Side-chain replacements in a nanobody against ribonuclease VapC

The target is ribonuclease VapC from Nitrospirillum amazonense: MLTARRLYVDANIIIYFFKAGGVLQQKAIEAFSYAQANRIPLITSELTVAECLFGPHKAGNQALVEGYRQLFHELGIFQLVPIKLQTIEAAARLGAHHQIKLMDALHVATAIEAGCDSLLTNDLKIRAGVDVQIIQFSGL

The starting binder is a nanobody: EVQLVESGGGQVETGGSLRLSCQASGSTSSIYIMAWFRQRPGKEREFVATIIWGSGVATYGSSVKGRFTISRDNAKSTVYLQMNSLKPEDTAVYYCYALTRYGPSWGQGTQVTVSS

Predicted starting complex, target first:
């Protein structure tokens, strides 16, 4: 059960939503449905858009590219937040301080800037001790 | 792939109601989200309502919230749009949409006309 007030979702969880079958996909569907039913805003960033589109573009899968675009821009499920230079600089400091990979630090910094109290991830390398509660997707 | 066929459009007076249906066929087990969009005369296509297929949980555009209800019947692979308290500005072609594991699928649209 998600106890979040504003939930930041990293790219891997959204990619699981699109993957065929399996426990990861079902859990992603359930998490998004629970948030929507309880009016918990689902927040992600412009960086997530790039992460989701990269694979489909490499594969030449234009249908899936369009599907992700509509998911982010037209279906009203996610709120996209921009990545500002200020947030990028904060991510560099935060990542160095907490020994977090730069991409993960960008997500964490963006979640903080967007006022998220929680970040949903399946990356066990993101450590507790940042200003946002880390919710491990695998623990759901 | 998924094919979508809309029905239920037509003419109605201001304040009236209509119920749109959209039946999906083909690879319907691949559907994750169904939605309704509309295109008003001279306007770009806009979001109306979304439903997460497995759970039935819905989201609405601000212009229709409180007046329209999206619902689904998984056994019939069908999504519905109940449109109440219709206004002339609701006049549009309404399109059914499905987001599937293979990408998006669109219906051909059904006309709704609300007369004053």
């Amino acid at each position: 059960m998600l106890t979040a007030r504003r939930l930041y979702v990293d790219a891997n969880i959204i990619i699981y939503f699109f993957k065929a079958g399996g426990v990861l996909q079902q859990k992603a569907i359930e998490a998004f449905s629970y948030a929507q039913a309880n009016r918990i805003p689902l927040i992600t960033s412009e960086l997530t858009v790039a992460e989701c589109l990269f694979g489909p573009h490499k594969a030449g899968n234009q249908a899936l590219v369009e599907g992700y675009r509509q998911l982010f821009h037209e279906l009203g499920i996610f709120q996209l937040v921009p990545i500002k230079l200020q947030t990028i600089e904060a991510a560099a400091r935060l990542g160095a301080h907490h020994q977090i990979k730069l991409m993960d630090a960008l997500h964490v910094a963006t979640a903080i800037e967007a006022g998220c109290d929680s970040l949903l991830t399946n990356d066990l390398k993101i450590r507790a001790g940042v200003d946002v509660q880390i919710i491990q997707f695998s623990g759901l | 792939e998924v094919q979508l066929v809309e029905s239920g459009g037509g003419q109605v007076e201001t304040g009236g109601s209509l119920r749109l249906s959209c039946q999906a066929s083909g690879s319907t087990s691949s559907i994750y989200i169904m939605a309704w969009f509309r295109q008003r005369p001279g306007k770009e296509r806009e979001f109306v309502a979304t439903i997460i297929w497995g759970s039935g949980v819905a989201t609405y555009g601000s212009s229709v919230k409180g007046r329209f209800t999206i619902s689904r019947d998984n056994a019939k692979s069908t999504v519905y749009l109940q449109m109440n308290s219709l206004k002339p500005e609701d006049t549009a072609v309404y399109y059914c949409y499905a987001l599937t594991r293979y990408g998006p699928s669109w219906g051909q649209g059904t006309q709704v006309t609300v007369s004053s």

The site is mostly helical. It combines the target's hydrophobic Phe17, Phe18, Leu71, Leu75 and Ile77 with polar residues such as Gln25, Ser33, Gln36, Gln70 and Glu74, and the nanobody meets it with all three CDR loops and part of its framework. Every structure and binding effect here is a computational prediction, with no experimental measurement behind it. Residues are numbered sequentially along each chain, not by an antibody scheme. All replacements are in the binder, and each mutant is built on and compared with the best design so far, initially the starting one.

1. What does Tyr97Ala + Leu99Ile do in CDR3, where Tyr97 hydrogen-bonds to the target's Gln70 and lies against Leu75, and Leu99 meets the target's Phe18, Gly67 and Leu71? The modelled interaction gets much weaker, and the mutant cannot be placed reliably. Losing the ring and moving the leucine's branch point could each spoil the fit, but their effects cannot be separated.

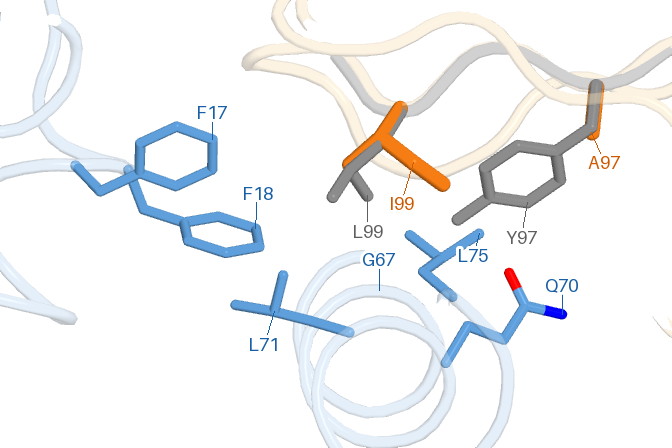
Tyr97Ala + Leu99Ile laid onto the earlier pose near the target's Phe18, Gln70, Leu71 and Leu75, with old side chains gray, new ones orange and target residues blue. Only one of the repeated predictions is pictured each time, with dashes for its possible hydrogen bonds; only those that persist from model to model count as bonds in the text.

2. Tyr32 in CDR1 rests against the target's Phe17 and Phe18 and hydrogen-bonds to Gln25, while Tyr97 bonds to the target's Gln70. How does Tyr32Gly + Tyr97Phe fare? It is inferior by the score. The binder sits differently, with Gly32 grazing the target's Leu75 and Phe97 against its Ile29. Neither new side chain can hydrogen-bond, which may help unsettle the original arrangement.

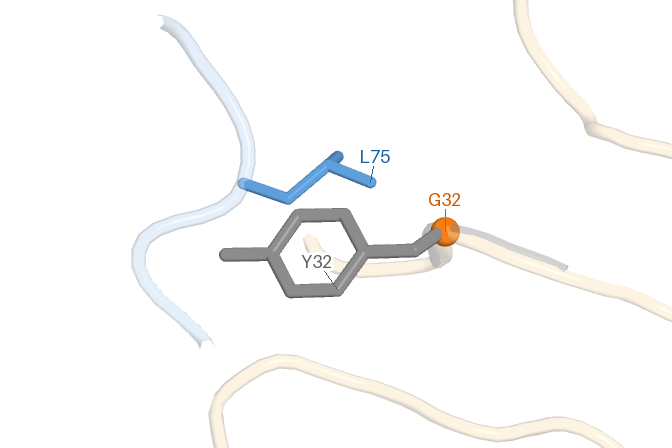
Tyr32Gly near the target's Leu75, with the old binder laid onto the new pose.

3. What follows from Arg101Gly, at a CDR3 residue that leans on the target's Ala20? The replacement is predicted to be severely damaging. Gly101 makes only faint contact with the target's Leu64. The lost contact seems too modest to explain so much, and glycine may also loosen the loop.

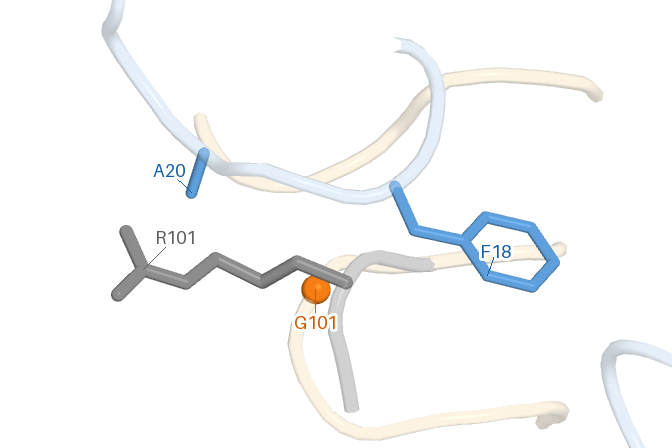
Arg101Gly beside the target's Phe18 and Ala20.

4. In CDR2, Thr50 hydrogen-bonds to the backbone of the target's Leu75, and Thr59 to its Gln36. What is the effect of Thr50Trp + Thr59His? The modelled interaction becomes far weaker. Both bonds survive, and Trp50 adds contact with the target's Gln36, Leu75 and Ile77, but the binder's Arg101 leaves Ala20. The extra bulk may nudge the binder out of place, though the contacts do not explain the size of the loss.

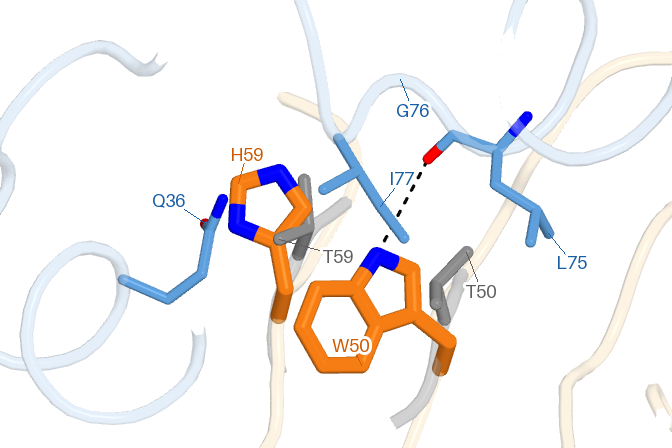
Thr50Trp + Thr59His with the target's Gln36, Leu75, Gly76 and Ile77.

5. How does Tyr32Arg + Ile52Phe compare, given that Tyr32 meets the target's Phe17, Phe18 and Gln25, and Ile52 in CDR2 touches its Ser33? The modelled interaction gets stronger, and this becomes the best design so far. Arg32 lies along the target's Phe17 and Gln25 and hydrogen-bonds to the Phe17 backbone. Phe52 reaches the target's Phe32 and Ile77 as well as Ser33, while the binder's Thr59 loses its bond to Gln36. A backbone bond and broader hydrophobic contact are both plausible gains, so neither replacement takes sole credit.

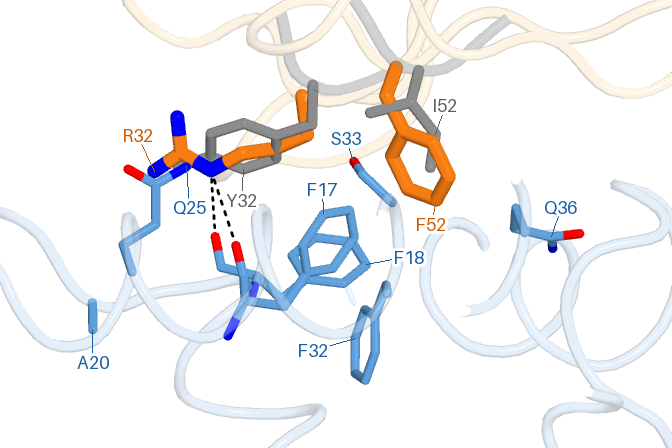
Tyr32Arg + Ile52Phe among the target's Phe17, Phe18, Gln25, Phe32 and Ser33.

6. What happens with Tyr97Pro + Tyr102Phe, when Tyr97 engages the target's Gln70 and Leu75 and Tyr102 only skims its Ala63 and Leu64? The pair is predicted to be damaging. Phe102 stays as peripheral as the tyrosine, whereas Pro97 retains just a trace of contact with Gln70. The missing ring and hydrogen bond at position 97 are the likelier cause.

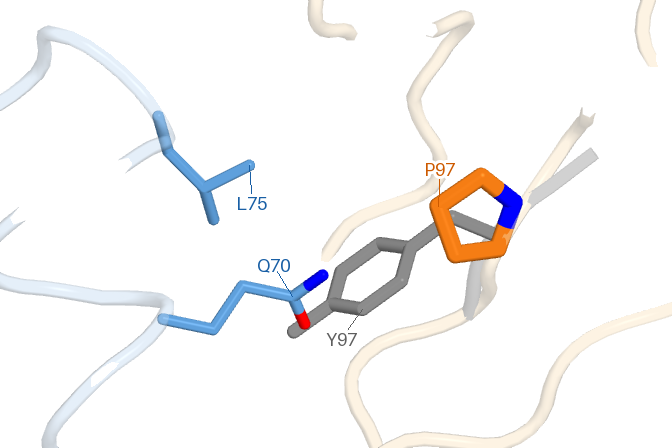
Tyr97Pro beside the target's Gln70 and Leu75.

7. Arg32 bonds to the backbone of the target's Phe17 and lies against Gln25. What does Arg32Ala bring? By the score, it is far inferior. The binder adopts another orientation, with Ala32 on the target's Leu75. A methyl group can neither span the original gap nor donate a hydrogen bond, which suggests that the arginine helps set the pose.

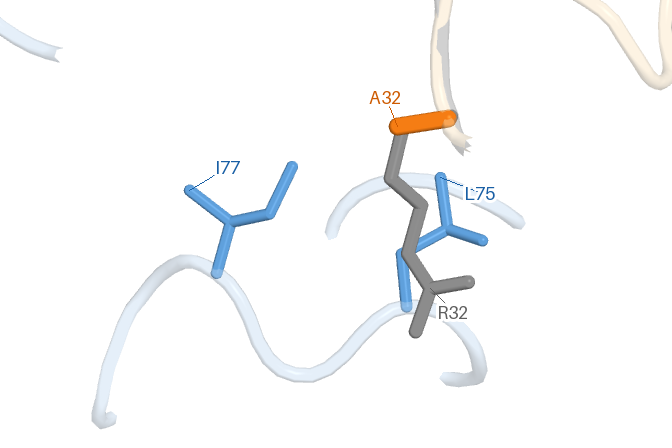
Arg32Ala with the target's Leu75 and Ile77, the old binder laid onto the new pose.

8. And what of Arg32Ser, a polar replacement for the same residue at the target's Phe17 and Gln25? Here too the modelled interaction is much weaker. Ser32 touches Phe17 but lacks the backbone bond. The binder's Ile33 slips from the target's Leu75 to Ile77, and its Arg101 picks up the target's Lys19. Serine is probably too short to put its hydroxyl to use.

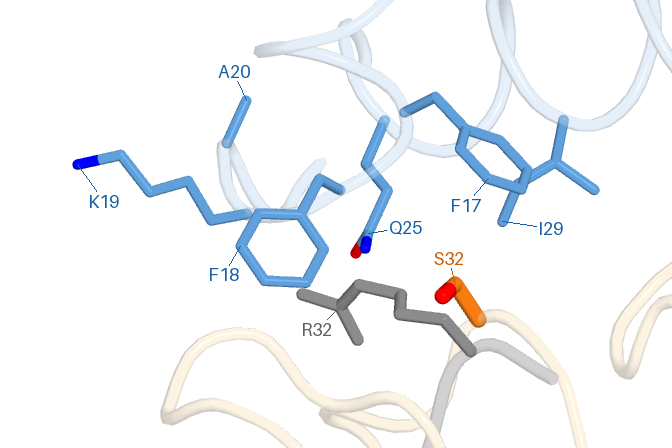
Arg32Ser facing the target's Phe17, Phe18, Lys19 and Gln25.

9. The binder's Ile33 in CDR1 sits against the target's Phe17 and Leu75. Does Ile33Leu alter the outcome? It is predicted to be advantageous and joins Arg32 and Phe52 in the best design so far. Leu33 has the same partners, so the contacts alone do not explain the gain. Branching farther from the backbone may let it settle more comfortably between them.

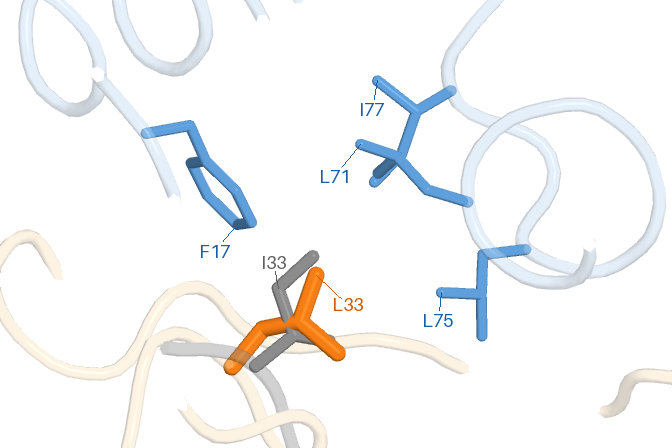
Ile33Leu among the target's Phe17, Leu71, Leu75 and Ile77.

10. What comes of Leu99Tyr + Pro104Lys, with Leu99 against the target's Phe18, Gly67 and Leu71, and Pro104 against its Glu66 and Gln70? The mutant is markedly inferior by the score, and its placement is uncertain. Tyrosine may be too large for the leucine's space, and lysine gives up proline's rigidity, whatever attraction Glu66 might offer. Either could be responsible.

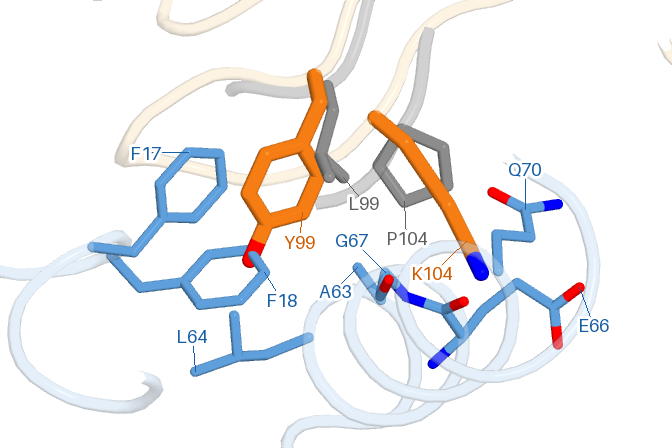
Leu99Tyr + Pro104Lys laid onto the earlier pose near the target's Phe18, Glu66, Gly67 and Gln70.

11. Arg32 now bonds to the backbone of the target's Phe17 and Lys19, while Tyr102 brushes its Ala63 and Leu64. How does Arg32Lys + Tyr102Arg perform? It is predicted to be highly damaging. Lys32 still touches Phe17 and bonds to the target's Gln25, but makes neither backbone bond, and Arg102 remains marginal. The binder's Thr50 also loses its bond to Leu75, while Thr59 gains contact with Gln36. Positive charge alone may not substitute for arginine's branched hydrogen-bonding tip, although Arg102 could share the blame.

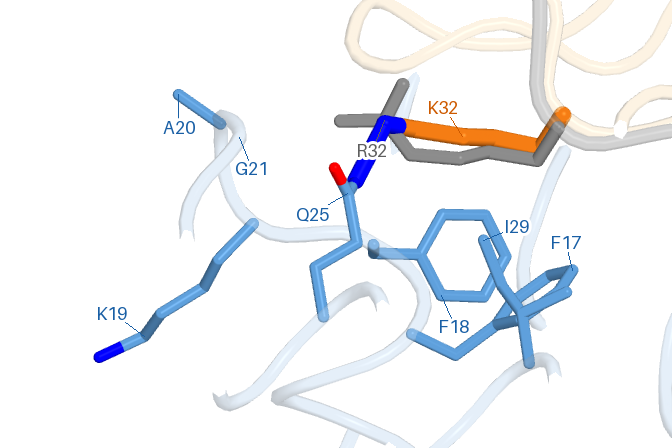
Arg32Lys with the target's Phe17, Lys19, Ala20 and Gln25.

12. Where does Arg32His + Ser55Thr lead, given Arg32's bonds to the target's Phe17 and Lys19 backbone and the bond from Ser55 in CDR2 to its Ser33? The pair is predicted to be tolerated, with no clear gain, and is not kept. His32 rests on the target's Phe17 and Phe18 and bonds to the Phe18 backbone and Gln25. Thr55 keeps the Ser33 bond, while the binder's Leu33 loses touch with Phe17. Histidine seems to offer another way of gripping this stretch of backbone.

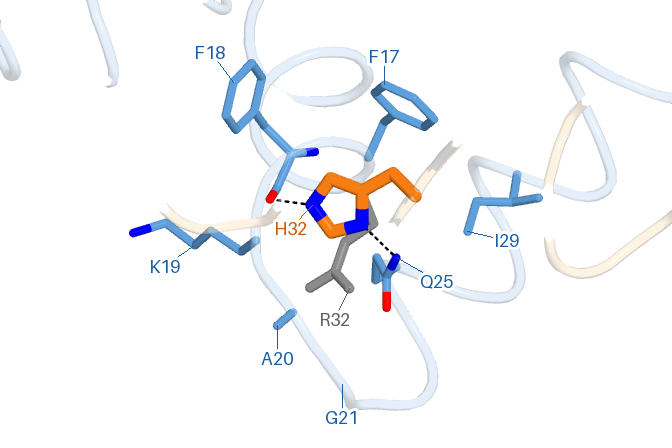
Arg32His with the target's Phe17, Phe18, Lys19 and Gln25.

13. What is the result of Tyr97Pro + Thr100Ala, where Tyr97 holds the target's Gln70 and Leu75 and Thr100 hardly reaches its Phe18? The modelled interaction weakens sharply, and no dependable arrangement emerges. Position 97 is the main suspect, since proline removes its contacts and constrains the backbone, but a contribution from Ala100 cannot be excluded.

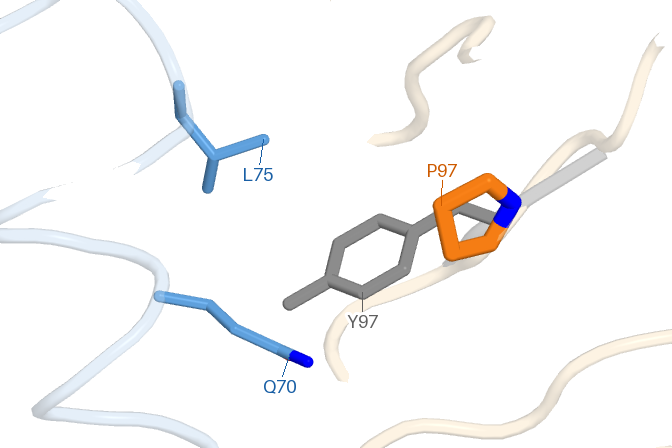
Tyr97Pro laid onto the earlier pose beside the target's Gln70 and Leu75.

14. Leu99 nestles against the target's Phe18, Gly67 and Leu71, and Thr100 grazes Phe18. How does Leu99Phe + Thr100Val turn out? The score ranks it inferior. The binder docks differently, putting Phe99 against the target's Phe17, Phe32, Ser33, Gln36 and Ile77, with Val100 just reaching Gln36. The ring may not fit the leucine's place, and its new neighbours apparently do not compensate.

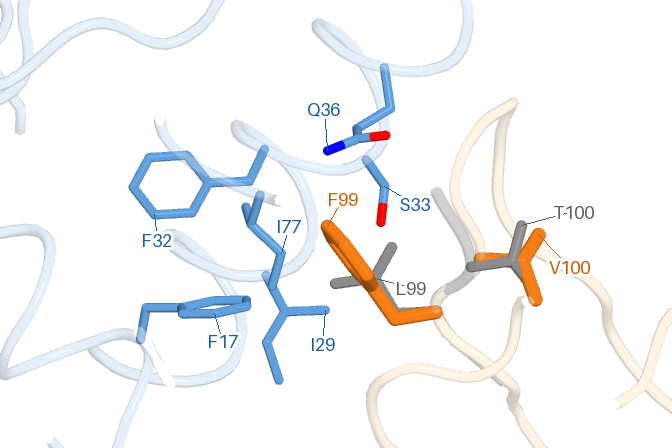
Leu99Phe + Thr100Val near the target's Phe17, Phe32, Gln36 and Ile77, with the old binder laid onto the new pose.

15. What does Ser55Ala + Thr100Asp do, when Ser55 bonds to the target's Ser33 and Thr100 skims its Phe18? The modelled interaction is essentially unchanged, and the best design so far stands. Ala55 loses the bond, and both new residues make only light contact. Elsewhere, Arg32 gains the target's Ile29, Leu99 gains Phe17 and Thr59 bonds to Gln36 again, while Pro104 leaves Gln70. The Ser33 bond appears dispensable, or these adjustments offset its loss.

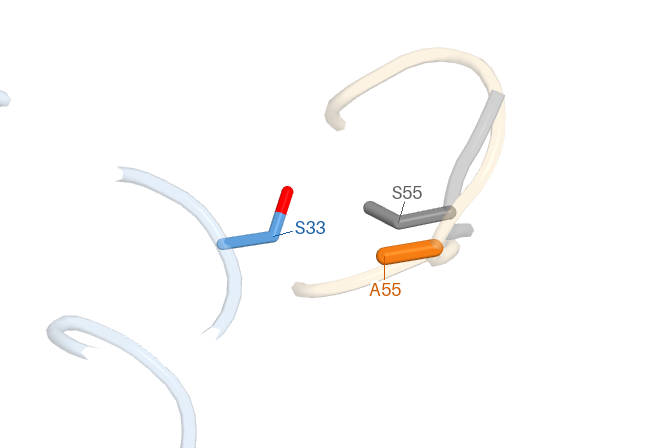
Ser55Ala beside the target's Ser33.

16. Phe52 now contacts the target's Phe17, Phe32, Ser33 and Ile77, whereas Tyr102 lies at the fringe by its Ala63 and Leu64. What is predicted for Phe52Asp + Tyr102Arg? The pair comes out as severely damaging, with no trustworthy placement on the target. Burying a short, charged side chain in a largely hydrophobic patch is probably costly, though Arg102 is never tested alone.

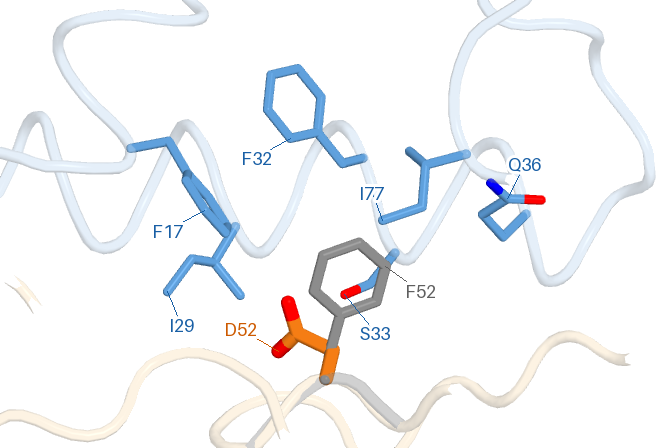
Phe52Asp laid onto the earlier pose among the target's Phe17, Phe32, Ser33 and Ile77.

17. With Leu33 now next door, how does Arg32Ser fare in place of the arginine bonded to the target's Phe17 and Lys19 backbone? It is again far inferior by the score. Ser32 only brushes the target's Phe17, Gln25 and Ile29, and the binder shifts, costing Thr50 its Leu75 bond and Leu99 its Leu71 contact. An anchor at position 32 seems to steady distant parts of the interface.

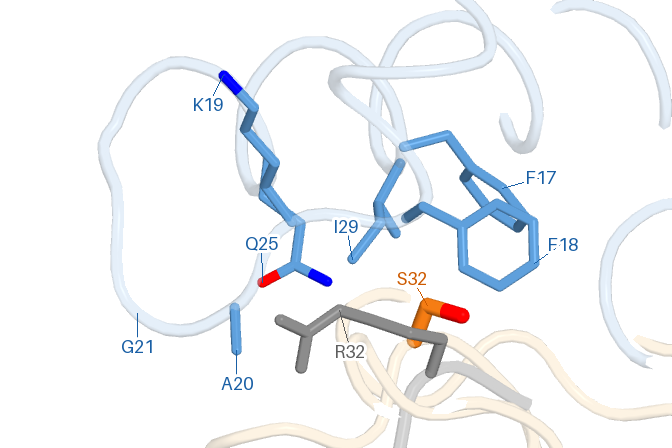
Arg32Ser near the target's Phe17, Lys19, Gln25 and Ile29.

18. What happens when Ser55Leu puts a hydrophobic side chain where serine bonds to the target's Ser33? The replacement is predicted to be tolerated but brings no clear advantage, so it is not kept. Leu55 rests against Ser33 without the bond, while the binder's Arg32 gains the target's Phe18 and Leu33 loses Phe17. Together with the threonine and alanine mutants, this suggests an undemanding position.

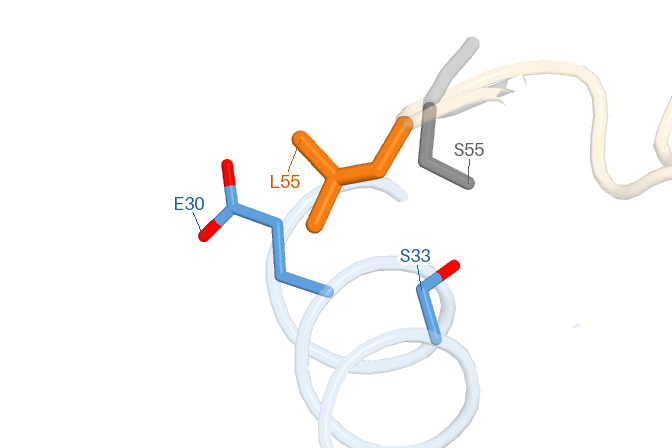
Ser55Leu beside the target's Glu30 and Ser33.

The best design overall carries Tyr32Arg + Ile33Leu + Ile52Phe. Its interface is modelled with confidence, and its predicted interaction is far stronger than that of the starting nanobody.

Its sequence is: EVQLVESGGGQVETGGSLRLSCQASGSTSSIRLMAWFRQRPGKEREFVATIFWGSGVATYGSSVKGRFTISRDNAKSTVYLQMNSLKPEDTAVYYCYALTRYGPSWGQGTQVTVSS

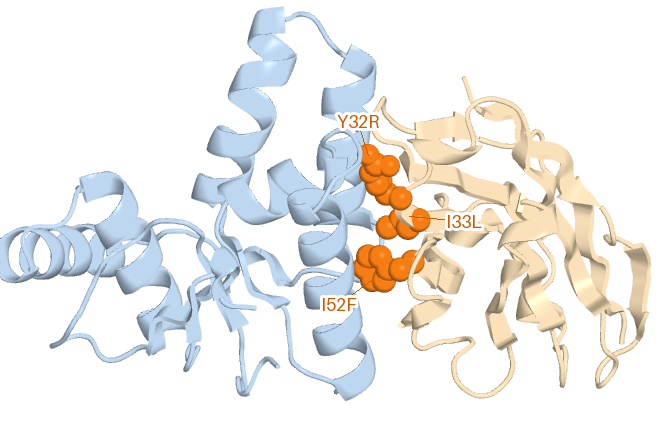
The whole final complex, with the target pale blue, the binder pale orange and the side chains that differ from the start as orange spheres.

For this target, the predictions favor hydrophobic coverage of Phe17, Phe18, Phe32, Leu71, Leu75 and Ile77, held in place by well-positioned hydrogen bonds. Binder position 32 is best served by a side chain that reaches the target's backbone around Phe17 to Lys19: arginine, or possibly histidine. Leucine is preferred to isoleucine at 33, and phenylalanine suits the hydrophobic patch facing 52.

In CDR3, the predictions favor keeping Tyr97 against the target's Gln70 and Leu75, Leu99 against its Phe18 and Leu71, and Arg101 by its Ala20, although only Arg101 is tested alone. The binder's Thr50 bonds to the Leu75 backbone and its Pro104 meets Glu66 and Gln70, while the framework's Phe37 and Phe47 cover Leu75 and are never varied. Position 55 accepts varied side chains, and 100 appears to accept aspartate.

The predictions argue against small residues at 32 and glycine at 101. On the less certain evidence of paired replacements, they also discourage lysine at 32, added bulk at 50 and 59, aspartate at 52, loss of tyrosine at 97 and aromatic rings at 99.